Q: The target is a DUF6950 domain-containing protein from Aeromonas: MDEGLSMIVETIEKYIHKPYVQGKDDCTLLVLDYLELYDYRKLAEGRYKTIRGAMRVLPTLSHYKTMDELLRDFCDVVEDGSIYDGDIVFHKIHAYLYWQGNLFGVHHDHFKLTRVNLPLTNDYKVYRKR

The starting minibinder is: GLRERIAELFKNDPELGERFVKAFLRTLARAREVKKEHPDEIAKMTKAEAEDKAEEVMKEAGKAYGIGHKDFYQDVMDLGAFDLVFKALTQ

Computed backbone of the complex, before any changes:
Amino acid sequence: MDEGLSMIVETIEKYIHKPYVQGKDDCTLLVLDYLELYDYRKLAEGRYKTIRGAMRVLPTLSHYKTMDELLRDFCDVVEDGSIYDGDIVFHKIHAYLYWQGNLFGVHHDHFKLTRVNLPLTNDYKVYRKR
Amino acid sequence: GLRERIAELFKNDPELGERFVKAFLRTLARAREVKKEHPDEIAKMTKAEAEDKAEEVMKEAGKAYGIGHKDFYQDVMDLGAFDLVFKALTQ
């Protein structure tokens, strides 16, 4: 199995069907696991219970002020409308991983794959792991 | 006003819009109850602590009307209405 494909599959398998619990199994921790930022993941988990708390934890635990700053260190921003398996996709506060025509992340209150129509509209932001 | 903005936000799903209104009104009512029941605790809170408490009140109220917290939070923020929850809790 390709090592890059192994990471997206492993991350999906870790989270799929789990209930969303902010500070335990959430969008922030999903992205940190996928990027293999396990030190940040360990420091962050359990440190917040709210969406507002999650936004405060990053500046407390790192030199990054926002998730966008962190992502730009490990990813390229995709602006050409392309989308590949493993791309990190934001729609407002919702973070997802793209996989084979689906967005993987929290939909309602559980982690699941949900089909997405392509091309994505311009209110999505896409980051591609280097 | 706020009511017209809510109607516009949910124009394609009026049933969800009605649940949102109920959840939001319940959020405000519950925030006022928490303040009334625990005034000394609220007075001692930092801004961050009070914001977290306001969000927790939102989470429970949204759950009561079948609205997921991330969606409810996003809609309240889109409407610029989080300050109303915060004021209901702290004033």

All structures and binding effects here are computed, with none measured experimentally.

The first candidate is E4Q, in helix 1, where the binder's Glu4 has no steady target contact. True or false: it would favor binding.

A: False; predicted binding is about the same. Gln4 makes no lasting contact either, so the starting sequence remains the working design.

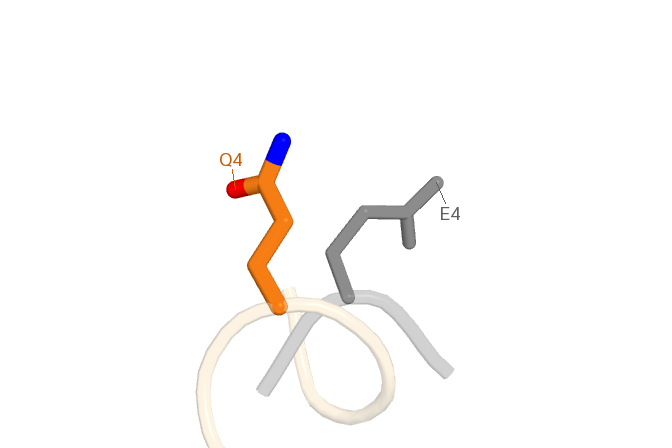
E4Q, with the old side chain gray and the new orange; target residues, otherwise blue, are too distant to appear. The close-ups each come from a single predicted structure, whose polar contacts are dashed; some don't hold up in repeat predictions, and the text doesn't count them.

Q: Next come E51R and K70A. Glu51, in helix 4, forms a salt bridge with target Arg52, while Lys70, in helix 5, rests against target Tyr20, Ile93 and His94. Does this candidate gain or lose affinity?

A: It loses a great deal of predicted affinity and has no reliable placement. Arginine may repel target Arg52, and alanine may leave a gap, but their effects cannot be separated. Neither is kept.

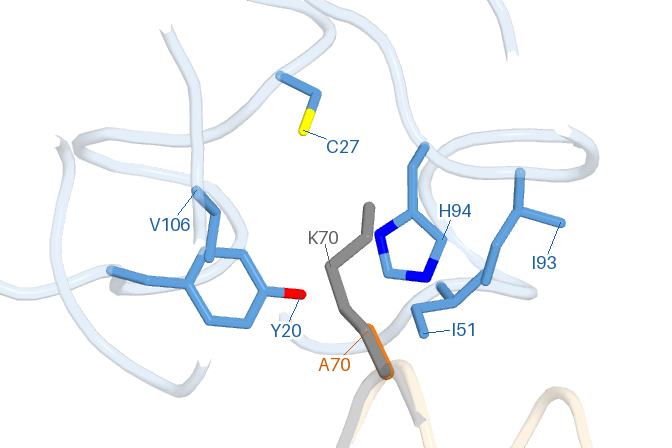
K70A near target Tyr20, Ile93 and His94.

Q: Glu55, in the binder's helix 4, touches target Thr50 and Ile51 and hydrogen-bonds to the backbone of Ile51 and Arg52. How does E55Q change affinity?

A: It probably lowers it sharply, and the modeled complex becomes uncertain. Backbone NH groups likely prefer a charged carboxylate, with two accepting oxygens, to a neutral amide. Glu55 stays.

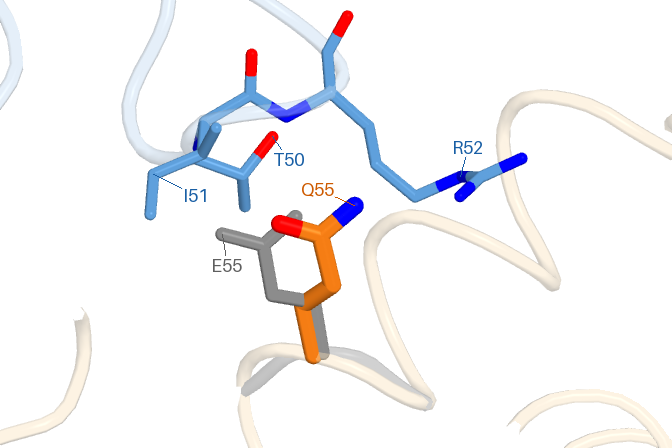
E55Q beside target Thr50, Ile51 and Arg52.

Q: The binder's Asp83, in helix 6, has no consistent target contact. Could D83E boost binding?

A: No, predicted binding stays about level. The longer glutamate also finds no partner and is not adopted.

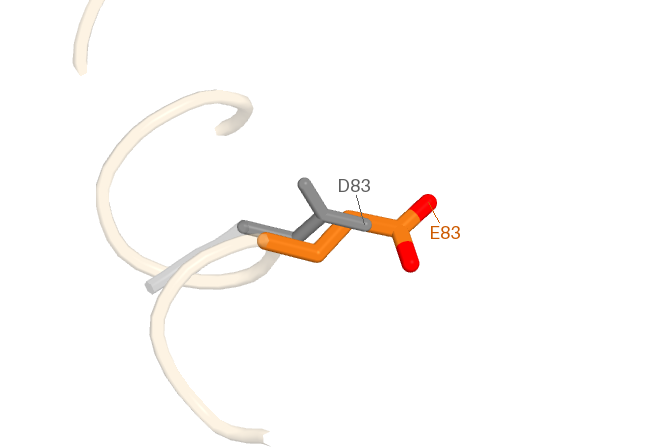
D83E, with no target residue close enough to show.

Q: Asp52, in the binder's helix 4, touches and hydrogen-bonds to target Thr50 and forms a salt bridge with Arg56. Does D52Y leave binding unchanged?

A: No, predicted binding falls steeply, with no dependable arrangement of the partners. Tyrosine removes the charge and adds bulk, either of which could disrupt this site. Asp52 stays.

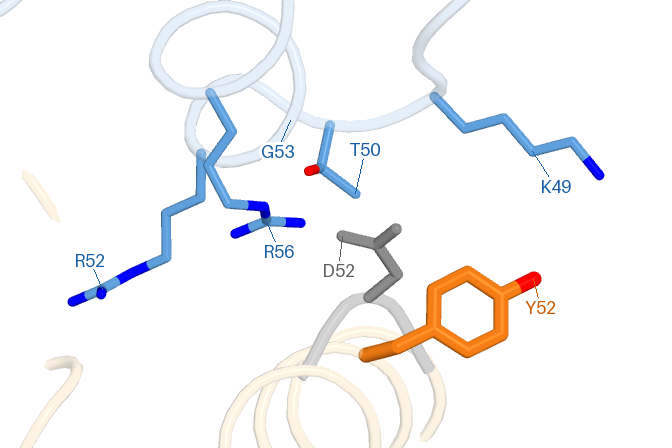
D52Y near target Thr50, Gly53 and Arg56.

Q: Phe82, in the binder's helix 6, lies against target Arg52. True or false: F82N would favor binding.

A: False; it is predicted to disfavor binding strongly and is dropped. No trustworthy pose emerges, perhaps because small, polar asparagine cannot replace a ring's broad surface against arginine.

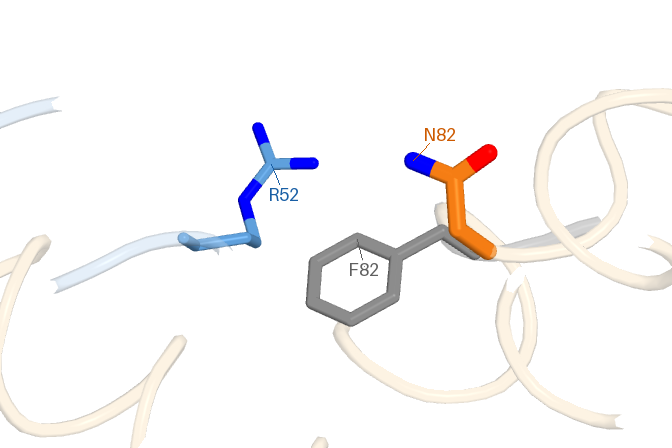
F82N beside target Arg52.

Q: D52T replaces the binder's partner for target Thr50 and Arg56. Is affinity gained or lost?

A: Predicted affinity drops heavily, and the binder's placement is unclear. Threonine can hydrogen-bond, but it is branched and uncharged, so it probably cannot serve both partners. It is discarded.

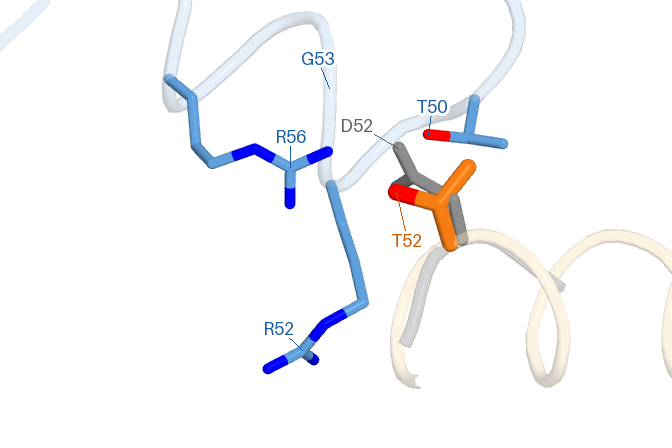
D52T near target Thr50 and Arg56.

Q: Gly68 sits in a binder loop without steady target contact. How does G68A change affinity?

A: It raises predicted affinity and joins the working design. Ala68 meets target His108, which the binder's Asp71 now also touches and hydrogen-bonds to, although binder His69 loses contact with target Ile51. The methyl group may both add packing and steady the loop.

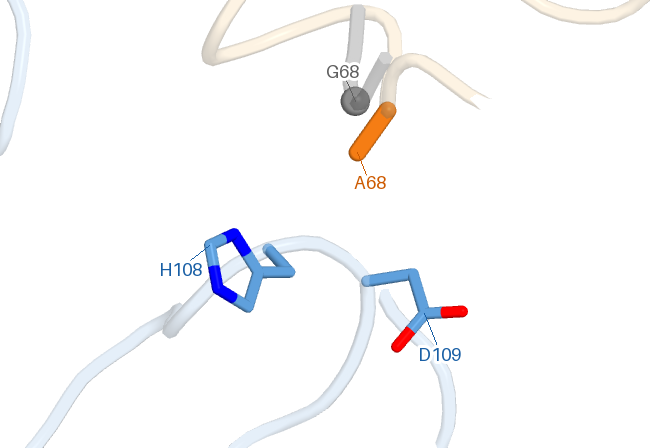
G68A beside target His108 and Asp109.

Q: The binder's Glu55 holds the target backbone at Ile51 and Arg52, while Met77, in helix 5, only grazes target Arg52. Could E55L with M77Q boost binding?

A: No, binding is expected to weaken greatly, and the pair is rejected. The geometry is unresolved. Leucine cannot make glutamate's hydrogen bonds, which fits the E55Q result, though M77Q may contribute.

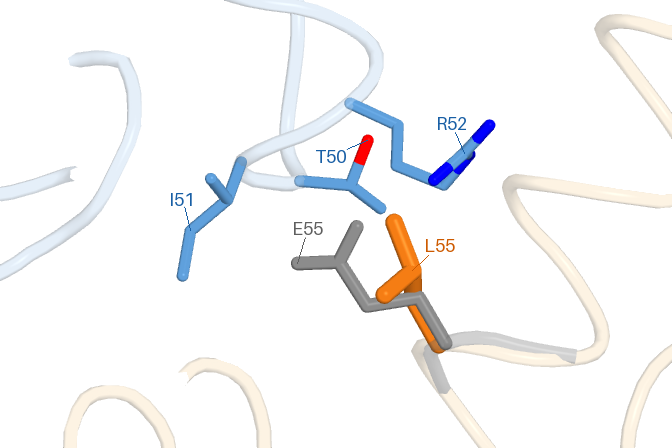
E55L near target Thr50, Ile51 and Arg52.

Q: D52N puts an amide where the binder meets target Thr50 and Arg56. Does it leave binding unchanged?

A: No, computed binding goes far down, without a convincing pose. Asparagine nearly matches aspartate in shape, suggesting that the charge matters. Asp52 remains.

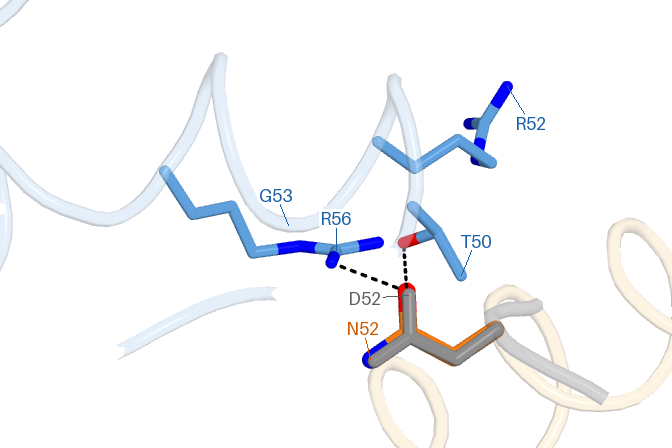
D52N beside target Thr50 and Arg56.

Q: Asp71, in the binder's helix 5, touches and hydrogen-bonds to target His108. True or false: D71L would favor binding.

A: False; predicted binding is much weaker, so Asp71 is retained. The new contacts are uncertain, but leucine cannot supply that hydrogen bond and may fit poorly in polar surroundings.

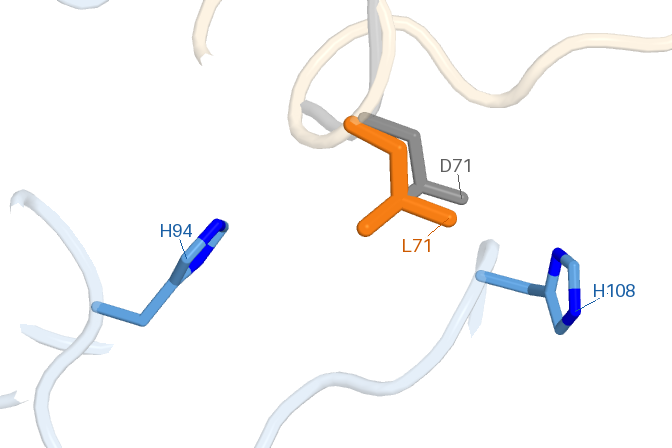
D71L near target His94 and His108.

Q: The binder's Ile42, in helix 3, has no regular target contact, and its Phe82 leans on target Arg52. Does I42V with F82W gain or lose affinity?

A: It gains predicted affinity, and both substitutions carry forward. Val42 still lacks a target partner, while Trp82 lies against Arg52. The larger ring may suit arginine's flat, charged group better, but neither substitution can be credited alone.

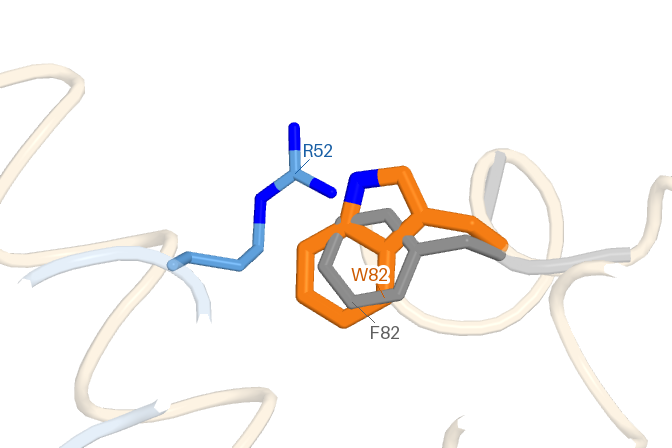
F82W beside target Arg52.

Q: The binder's Lys70 now contacts target Tyr20, Ile93, His94 and Val106. How does K70M change affinity?

A: It raises computed affinity and enters the working design. Met70 keeps the same neighbors, and binder His69 regains contact with target Ile51. Methionine plausibly fills this largely nonpolar patch without the cost of burying a charge.

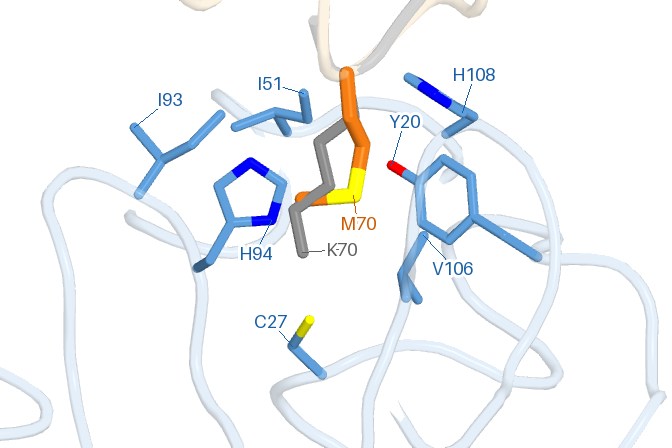
K70M among target Tyr20, Ile93, His94 and Val106.

Q: Asp78, in the binder's helix 5, forms a salt bridge with target Lys92, and binder Trp82 rests on target Arg52. Could D78W with W82Y strengthen binding?

A: No, predicted binding declines, and neither is kept. Trp78 has no stable target contact, while Tyr82 still meets Arg52. An awkwardly bulky tryptophan or the smaller ring at 82 could be responsible.

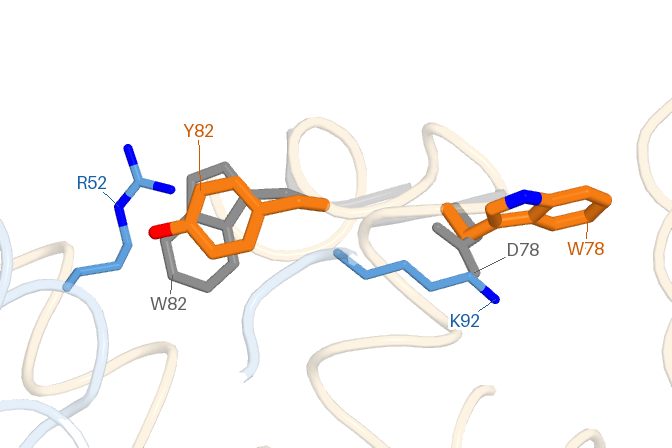
D78W and W82Y with target Lys92 and Arg52.

Q: D52Y returns on the current working design, where Asp52 still pairs with target Thr50 and Arg56. Is binding unchanged?

A: No, predicted binding again plunges, leaving no credible pose. Gains elsewhere apparently cannot compensate for losing this aspartate, which stays.

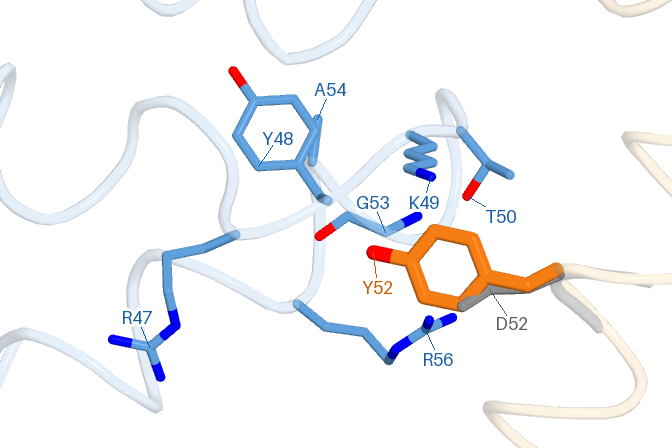
D52Y near target Lys49, Thr50 and Arg56.

Q: D78V replaces the binder's salt-bridge partner for target Lys92. True or false: it would favor binding.

A: False; modeled binding is essentially unaffected, and Asp78 stays. Val78 only brushes Lys92, so that salt bridge seems to contribute little.

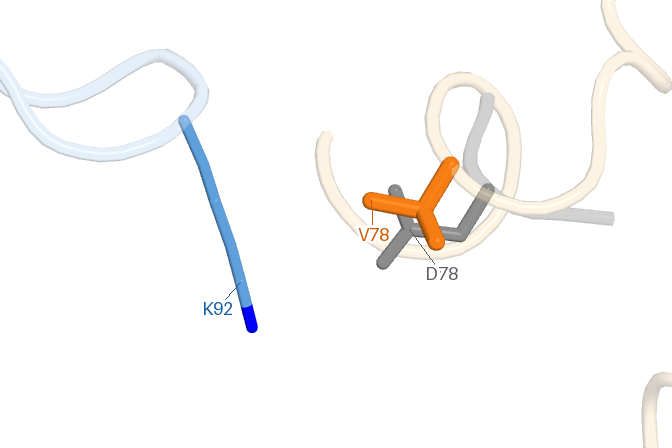
D78V beside target Lys92.

Q: Which design is best overall?

A: The one carrying I42V, G68A, K70M and F82W. It is predicted to bind far better than the start, with a confidently modeled interface: GLRERIAELFKNDPELGERFVKAFLRTLARAREVKKEHPDEVAKMTKAEAEDKAEEVMKEAGKAYGIAHMDFYQDVMDLGAWDLVFKALTQ

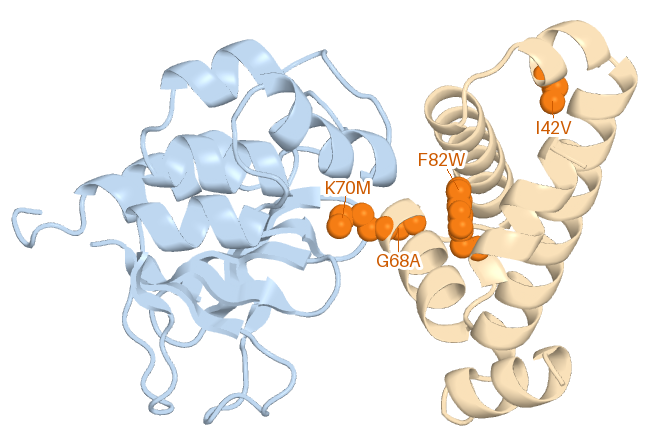
The final complex, with the target pale blue, the binder pale orange and side chains that differ from the start as orange spheres.

Q: What does this target want from a binder?

A: The predictions favor acidic anchors on helix 4: Asp52 for target Thr50 and Arg56, and Glu55 for the target backbone at Ile51 and Arg52. Binder Glu51 pairs with both arginines, though it is never changed alone.

They also favor uncharged methionine at binder position 70 against target Tyr20, Ile93, His94 and Val106, with binder Ala68 and Asp71 meeting target His108. Target Arg52 appears to prefer an aromatic ring at binder position 82, with tryptophan faring best, alongside I42V. Binder Tyr73 and Gln74 add packing and hydrogen bonds, but no alternatives are tried.

The predictions argue against replacing the binder's acids at 52, 55 or 71 with neutral residues, or putting a small polar side chain at 82. Its salt bridge from Asp78 appears dispensable, and conservative substitutions away from the interface, at 4 and 83, offer little.